The site on this teleost dynein light chain mixes two kinds of chemistry. Aromatic and aliphatic side chains lie among acidic and basic ones on a mostly helical surface, so a binder has to cover nonpolar patches while accommodating the charges around them. The binder here is a nanobody, numbered sequentially along its chain, as is the target. All structures and effects on binding come from computed predictions of the interface, and none is measured.

Target sequence: MAETAESKKEEADYKRLHSFPLIRHTDMPEEMRVETMELCVTACEKFATNNESAAKMIKESMDKKFGSSWHVVIGEGFGFEVTHEVKNLLYMFFGGSLAVCVWKCS

Starting nanobody: EVQLVESGGGLVQPGRSLTLSCAASGSDLRAYIYGWYRQAPGKQRELVAAITLKRINYADSVKGRFTISRDNAKNSIYLQMNSLRPEDTALYYCARIDFFDGPKYYWGQGTQVTVSS

This is the structural model for those sequences.
């Protein structure tokens, strides 16, 4: 059995919580994770109809706070594979289908 | 790792109020989704309320009666349950919900709430 009845329950919970900021994958330490997630949420709320402006805000803030060089992709339905400095990647969903990927690579 | 310890359950009469507490240790409350689940006898465990950053979700059956909150300084999550009904009788669980590479739950041991006249 690859999965259980809990897989259906987990899908139902996801549907109720899909608008939450949901970290999909990160290797950041918790303090950095919280700061980065808050920044991503703030930027995406501020620039709800302009992903480029949101991404620019995130990148500039991350470069300033944690050193350059950060990279940001925001969109729907993308896959990614990047080289990144260890403990400097965060991939999250916001508002259901909007994905935000933030990483550091000089 | 995260450890979750619930408290505040008990036997109460219908219409009364009860506050559940969940002490979380080993992680920052702001970094994750925390929630309250309940499991009534013979039923599946259901999500009652969930909280992260500035987002809150409630089950329809408890909207207007229950309030989830958190205190980051005390690393604790609360469920204020007002206007309790017999159908709220259940074992209530605090949980952390992660969606890293698929959903993962960290459960407390639960606290029993019994609403009976």
């Amino acid at each position: 059995m690859a999965e259980t009845a809990e897989s259906k329950k987990e899908e139902a919970d996801y549907k109720r919580l899909h608008s939450f900021p949901l970290i999909r994958h990160t290797d950041m330490p918790e303090e950095m994770r919280v700061e980065t997630m808050e920044l991503c949420v703030t930027a995406c709320e501020k620039f709800a109809t302009n992903n480029e402006s949101a991404a620019k805000m995130i990148k500039e803030s991350m470069d300033k706070k944690f050193g350059s060089s950060w990279h940001v992709v925001i969109g729907e339905g993308f896959g990614f594979e990047v080289t990144h400095e260890v403990k400097n990647l965060l991939y999250m969903f916001f508002g259901g289908s909007l994905a935000v990927c933030v990483w550091k690579c000089s | 790792e995260v450890q979750l310890v619930e408290s505040g359950g008990g036997l109460v009469q219908p219409g009364r109020s009860l506050t559940l507490s969940c002490a979380a240790s080993g992680s920052d409350l702001r970094a994750y989704i925390y929630g309250w689940y309940r499991q009534a006898p013979g039923k599946q465990r259901e999500l009652v309320a969930a909280i992260t950053l500035k987002r809150i979700n409630y089950a329809d059956s408890v909207k207007g009666r229950f309030t989830i909150s958190r205190d980051n300084a005390k690393n604790s999550i609360y469920l204020q349950m007002n206007s309790l009904r017999p159908e709220d009788t259940a074992l209530y669980y605090c949980a952390r919900i992660d969606f890293f590479d698929g959903p993962k739950y960290y459960w407390g041991q639960g606290t029993q709430v019994t609403v009976s006249s």

In the starting model, CDR1 lies against target E30 and V34, while CDR2 gathers around target loop residue F20 and reaches M37, E38 and E45. CDR3 meets target E10, D13, Y14 and the strand from L22 to R24, and framework residues Y37 and L47 rest on the target helix running through K9 and L17. Each mutant is compared with the parent sequence, meaning the best design up to that point.

## Mutant 1: I97Y/P103K

With I97Y/P103K in CDR3, the nanobody is predicted to bind much worse. In the parent sequence, I97 only grazes target L17 and P103 rests against target E10. The mutant cannot be placed reliably on the target. A tyrosine may be too bulky for the base of the loop, but its effect cannot be separated from that of the lysine.

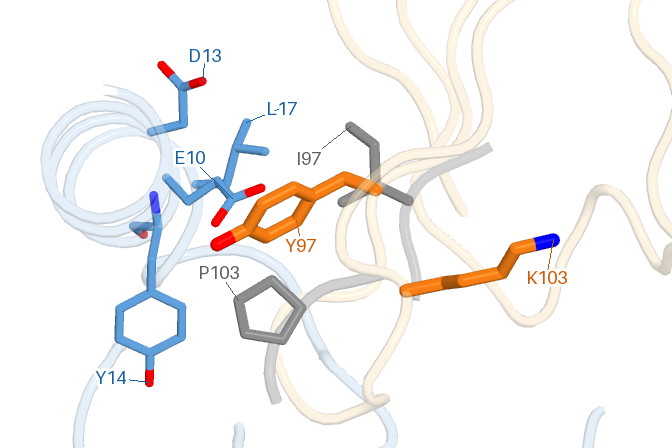
I97Y/P103K near target E10, D13, Y14 and L17, with old side chains in gray, new ones in orange and target residues in blue. These views use one predicted model apiece and draw its polar contacts as dashes; the discussion ignores those that don't recur across predictions.

## Mutant 2: F99Y

F99Y adds a hydroxyl in CDR3, and the modelled interface improves. The ring still lies on target Y14 and L22 and now reaches R24 and F93, while binder F100 gains a backbone hydrogen bond to target R24. This wider contact may outweigh the loss of hydrogen bonds from binder Y37 and Y105 to target D13. F99Y enters the parent sequence.

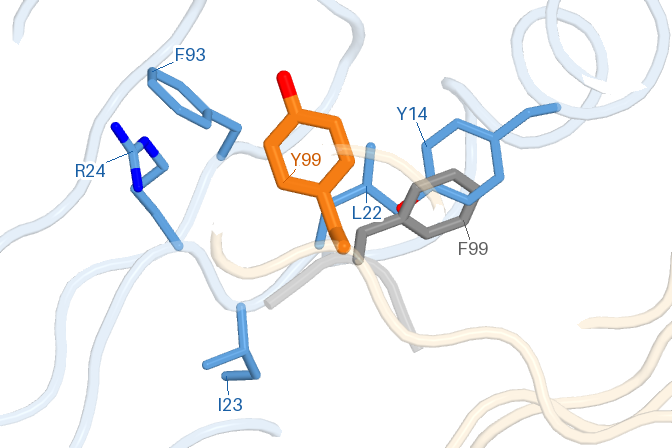
F99Y with target Y14, L22, I23, R24 and F93.

## Mutant 3: N57Q

Predicted binding is sharply reduced by N57Q in CDR2. Asparagine hydrogen-bonds to the backbone of target R16, whereas glutamine keeps only the contact with target F20. The amide group is the same, so the extra methylene probably carries it out of position.

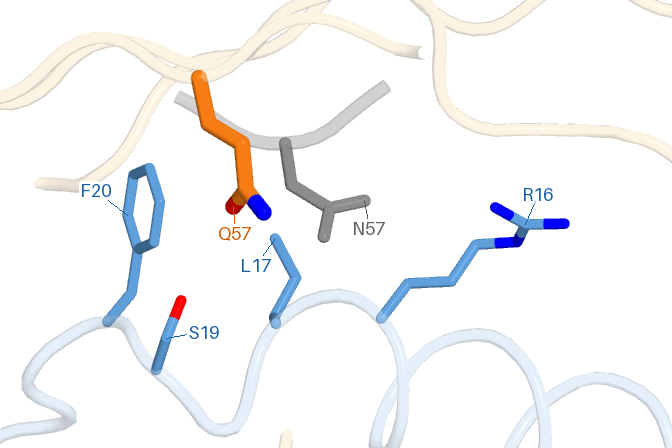
N57Q beside target R16, L17, S19 and F20.

## Mutant 4: P103E

The CDR3 mutant P103E is predicted to bind much worse. Proline sits against target Y14 in this parent sequence, but glutamate merely brushes target K15, and the nanobody shifts on the site. In this background, the loop seems unable to take the substitution and keep its place on the helix.

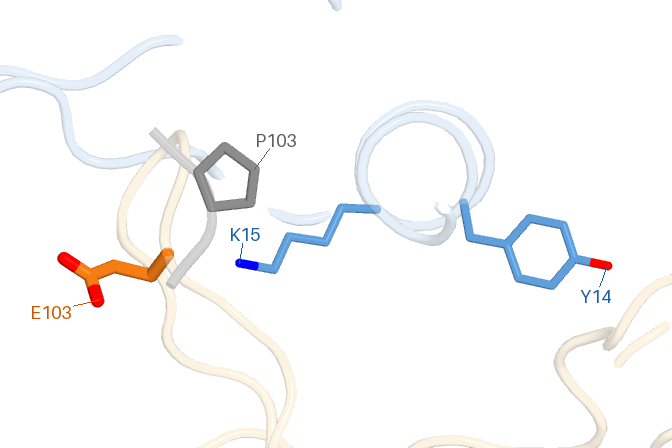
P103E with target Y14 and K15.

## Mutant 5: L53R/Y105L

L53R/Y105L alters CDR2 and CDR3, and the modelled interface deteriorates severely. Binder L53 had covered target M37 and E38, while Y105 lay against target E10 and hydrogen-bonded to its backbone. No dependable arrangement emerges for the mutant. Placing a charge beside methionine and removing the tyrosine hydroxyl are both plausible costs.

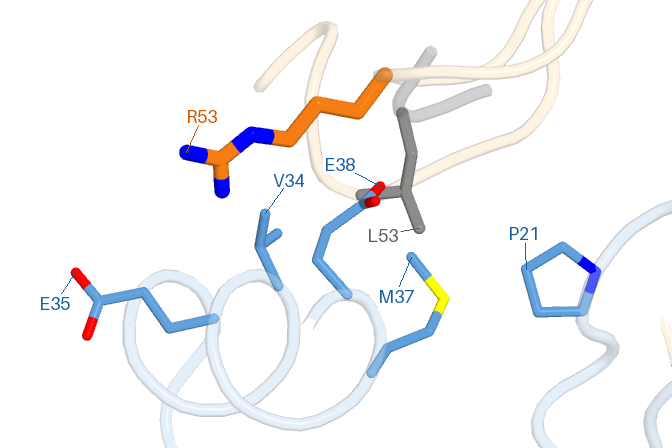
L53R among target P21, V34, E35, M37 and E38.

## Mutant 6: P103E/Y105D

Putting two acids into CDR3 with P103E/Y105D greatly reduces predicted binding. Position 103 again leaves target Y14. D105 forms a salt bridge with target K15 but also sits near the like charge of target E11. The nanobody moves and CDR1 loses contacts with target E30 and V34, which the new salt bridge apparently cannot offset.

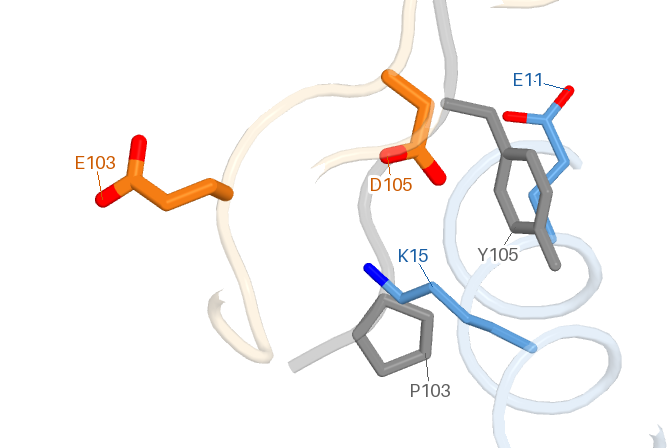
P103E/Y105D near target E11 and K15, with the old binder superimposed on the new pose.

## Mutant 7: A31H

A31H in CDR1 is predicted to bind far worse. The alanine methyl fits against target E30, and with histidine the complex has no trustworthy placement. There may be too little room for a ring here, although no reliable new contacts are available to confirm it.

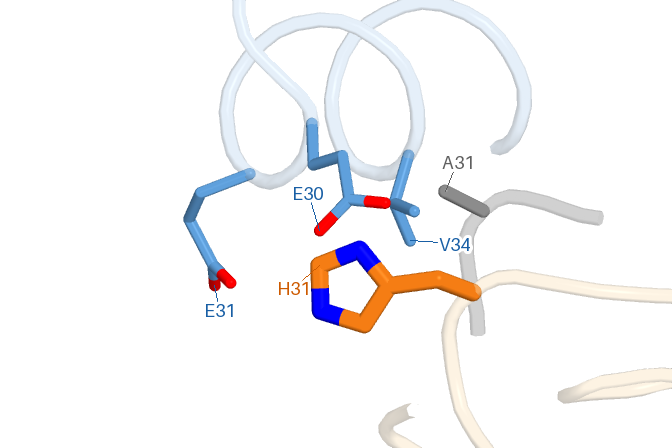
A31H next to target E30, E31 and V34.

## Mutant 8: Y32R

At the next CDR1 position, Y32R makes the modelled interface much worse. Tyrosine both leans on target E30 and hydrogen-bonds to it, while the arginine mutant finds no convincing binding mode. Opposite charge alone seems a poor replacement for the shape and hydroxyl of the ring.

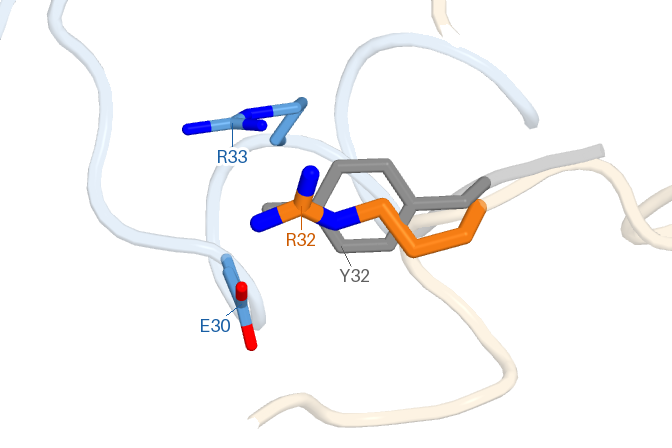
Y32R with target E30 and R33, the mutant overlaid on the earlier design's pose.

## Mutant 9: P103I

Predicted binding is essentially unchanged by P103I. Isoleucine keeps the CDR3 contact with target Y14 and adds E10. Binder Y37 and Y105 regain hydrogen bonds to target D13, while F100 loses its backbone bond to target R24. Proline itself appears dispensable when its replacement stays on Y14. The parent sequence keeps P103.

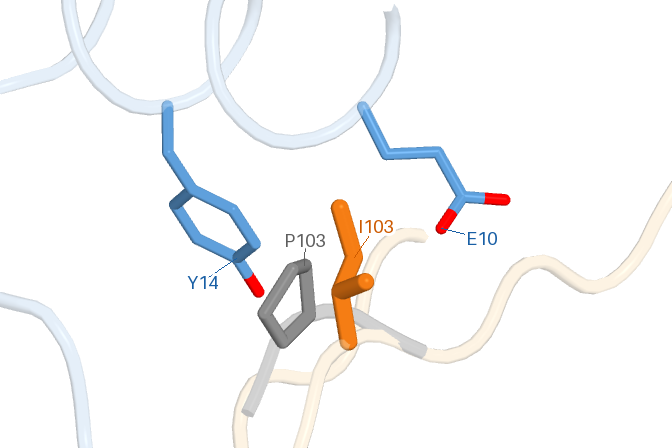
P103I with target E10 and Y14.

## Mutant 10: T52Y/I56T/I97V

The triple mutant T52Y/I56T/I97V is predicted to bind better. In CDR2, Y52 spans target F20 and M37, where threonine reached only F20, and position 56 remains marginal to the interface. In CDR3, the smaller V97 gives up target Y14 and skims L17, while Y99 gains hydrogen bonds to target Y14 and H18. The added nonpolar coverage by Y52 is an attractive explanation, but no substitution is isolated. All three pass into the parent sequence.

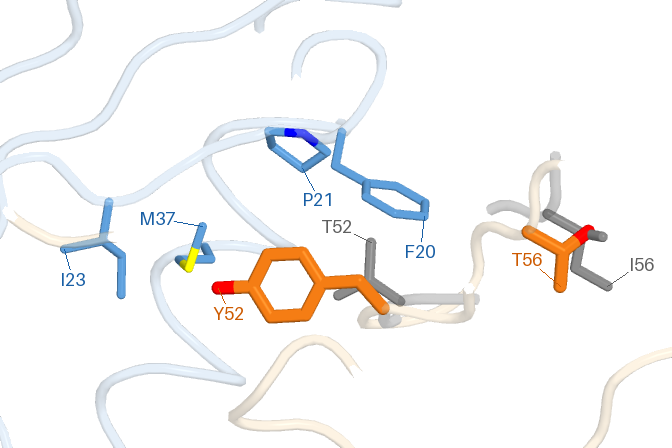
T52Y/I56T near target F20, P21, I23 and M37.

## Mutant 11: K54N/R55I/A59W

With K54N/R55I/A59W in CDR2, predicted binding is reduced. N54 largely withdraws from target E38, and I55 stays on target F20 and P21 but cannot make arginine's salt bridge to E45. W59 settles on target R16 as binder L47 loses its hold there. Either the removal of positive charge near target acids or the disturbed framework contact could be responsible.

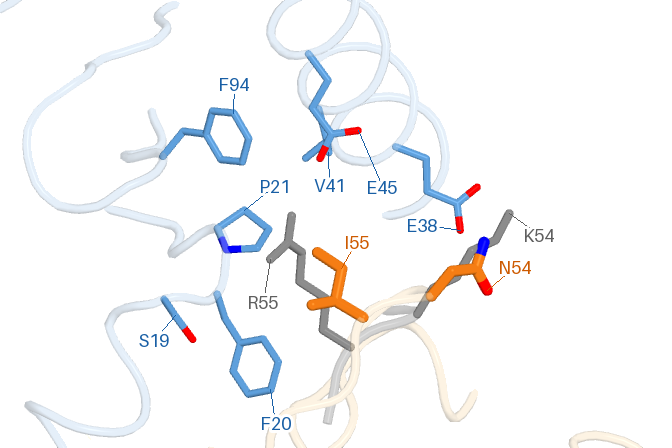
K54N/R55I with target F20, P21, E38, V41 and E45.

## Mutant 12: I51P

The modelled interface deteriorates drastically with I51P. This CDR2 isoleucine hardly reaches target F20, yet the mutant has no reliable position on the target. The damage is probably indirect: proline removes a backbone NH and restricts the chain, which could distort the neighbouring residues that cover F20.

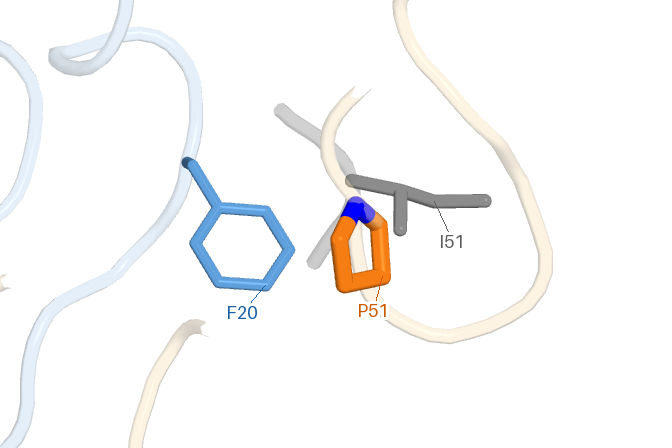
I51P and target F20.

## Mutant 13: A50F/R55D/Y105F

A50F/R55D/Y105F is predicted to bind much worse. In CDR2, F50 adds target L17 to its F20 contact, while D55 loses target P21 and the E45 salt bridge. In CDR3, F105 meets target E10. Binder L47 also loses backbone hydrogen bonds to target D13 and R16. Charge reversal at 55 and crowding at 50 are reasonable suspects, though neither is tested alone.

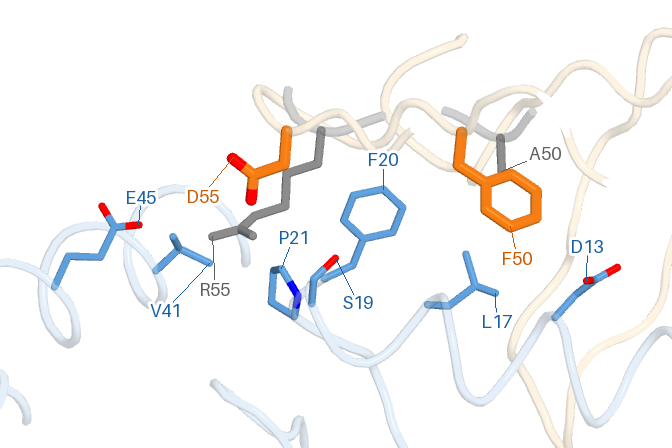
A50F/R55D among target D13, L17, F20, P21 and E45.

## Mutant 14: K54R/Y99F

K54R/Y99F leaves predicted binding about the same. In CDR2, R54 turns a simple contact with target E38 into a salt bridge. In CDR3, F99 gives up hydrogen bonds to target Y14 and H18 but, along with binder V97, closes onto target L17. These gains and losses may cancel, or may each be small. Neither substitution is carried forward from this mutant.

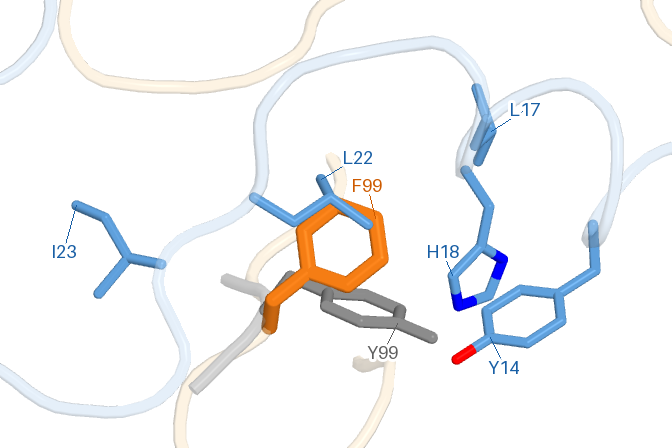
Y99F with target Y14, L17, H18, L22 and I23.

## Mutant 15: Y32W/Y52D/Y99E

Replacing a tyrosine in each CDR through Y32W/Y52D/Y99E strongly reduces predicted binding. W32 loses the hydrogen bond to target E30, and D52 keeps target F20 but no longer reaches M37. E99 still hydrogen-bonds to target Y14, yet brings a charge against L22 and I23. Acids are costly to strip of water on nonpolar surfaces, which may compound the loss in CDR1.

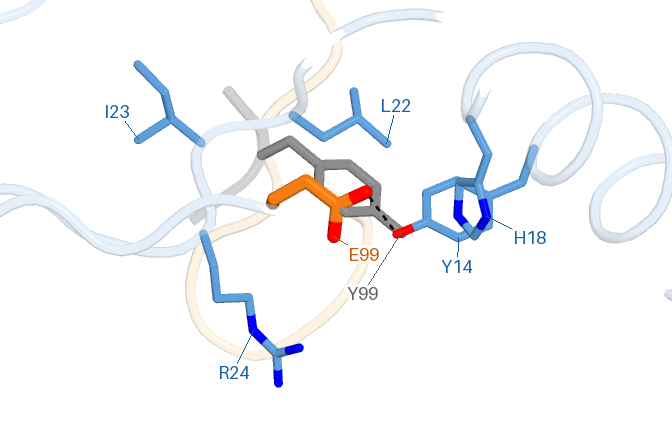
Y99E beside target Y14, H18, L22, I23 and R24.

## Mutant 16: T56L/F100K

The modelled interface holds roughly steady with T56L/F100K. Position 56 in CDR2 only skirts target F20 with either side chain. In CDR3, F100 had rested on target I23, whereas lysine finds no consistent partner. Both side chains therefore appear to contribute little, and the parent sequence stays as it is.

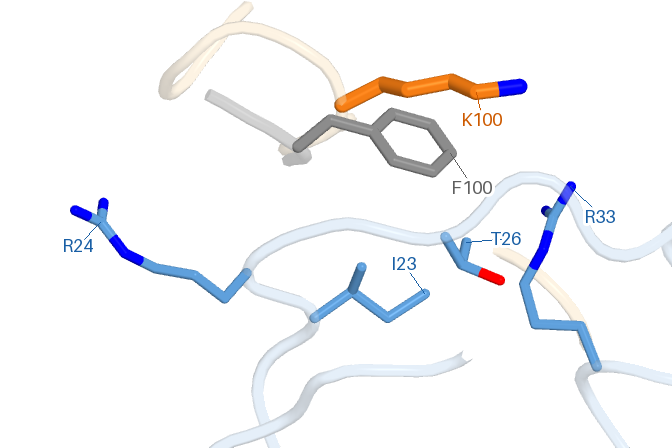
F100K near target I23, R24, T26 and R33.

## Mutant 17: D28F/Y52T

D28F/Y52T is predicted to bind far worse. In the parent sequence, D28 in CDR1 makes a backbone hydrogen bond with target E30, and Y52 in CDR2 covers target F20 and M37. The mutant yields no dependable complex. Earlier designs dock with T52, so suspicion falls on F28 upsetting CDR1, though threonine could also be less acceptable in this background.

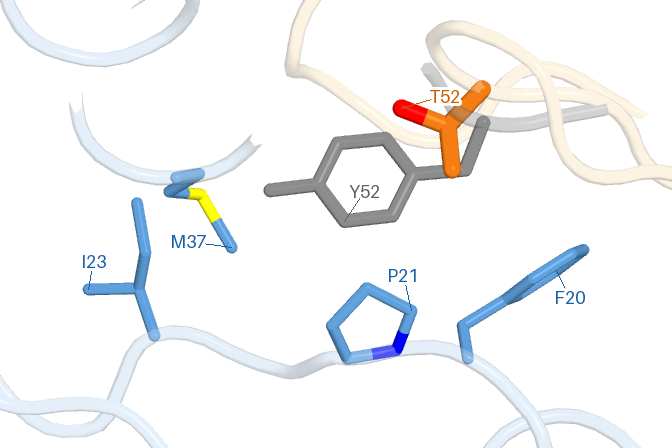
Y52T with target F20, P21, I23 and M37, the mutant overlaid on the earlier design's pose.

## Mutant 18: Y99F/P103E

Combining Y99F/P103E in CDR3 improves predicted binding. F99 loses the hydroxyl's hydrogen bonds but adds target L17 to its contacts with Y14, H18 and L22. Binder V97 also meets L17, and Y32 gains a hydrogen bond to target R33. Unlike in mutant 4, E103 stays on target Y14, perhaps because the intervening substitutions let the loop sit differently. Both substitutions join the parent sequence.

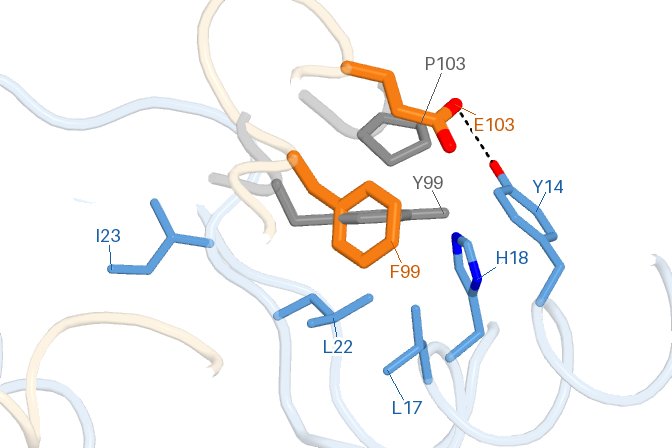
Y99F/P103E with target Y14, L17, H18, L22 and I23.

## Mutant 19: F99Y

When F99Y puts the hydroxyl back, the nanobody is predicted to bind worse. The CDR3 ring keeps target Y14 and L22 but loses L17 and H18, suggesting that phenylalanine fits more closely in this version of the loop. The same substitution is favorable in mutant 2, so the preference appears to depend on the surrounding sequence. F99 is retained.

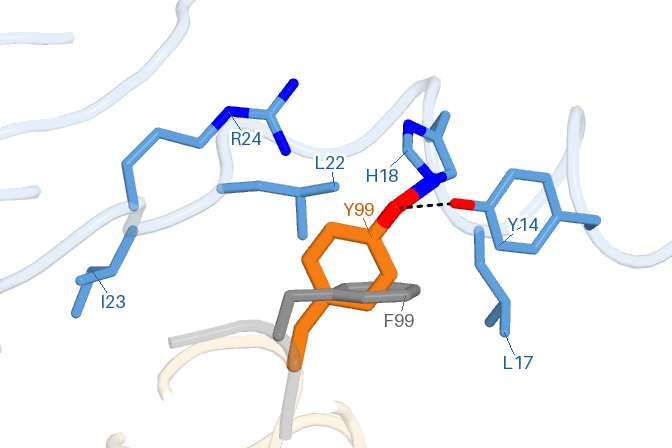
F99Y among target Y14, L17, H18, L22, I23 and R24.

## The resulting design

The best design overall is mutant 18, which is predicted to bind much better than the starting nanobody and has a confidently modelled interface. It differs from the start by T52Y/I56T/I97V/P103E, position 99 having returned to phenylalanine.

Final sequence: EVQLVESGGGLVQPGRSLTLSCAASGSDLRAYIYGWYRQAPGKQRELVAAIYLKRTNYADSVKGRFTISRDNAKNSIYLQMNSLRPEDTALYYCARVDFFDGEKYYWGQGTQVTVSS

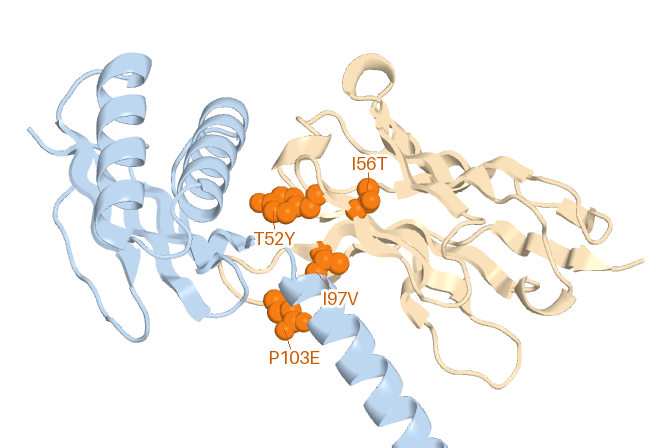
The whole final complex, with the target in pale blue, the binder in pale orange and side chains that differ from the start as orange spheres.

## What the target asks of a binder

The predictions favor uncharged cover for two patches. Target F20 and M37 are enclosed by binder I33, A50, Y52 and L53, a mix of small, aliphatic and aromatic side chains. Target Y14, L17, H18 and L22 take an aromatic ring at binder position 99, with V97 and Y105 alongside on L17. Phenylalanine is preferred at 99 in the final background and tyrosine in the starting one. Position 103 accepts proline, isoleucine or glutamate in models where it stays against target Y14, so positions 97, 99 and 103 are best judged together.

Around these patches, the predictions favor closely fitted polar contacts: asparagine at 57 for the backbone of target R16, and tyrosine at 32, beside a small residue at 31, for target E30. The better designs also keep D28, the salt bridge from R55 to target E45, and the backbone hydrogen bonding of framework L47, although the evidence for these comes from combined substitutions. Positions 56 and 100 look the most open to change, and 54 appears to accept either lysine or arginine.

The models argue against lengthening residue 57, placing histidine at 31 or arginine at 32, and putting proline at 51. Less directly, they disfavor charge at 52, 53 or 99, loss of the positive charge at 55, and large aromatics at 28, 50 or 97. Despite the target's many acids, simply adding positive side chains brings no predicted gain in any mutant here.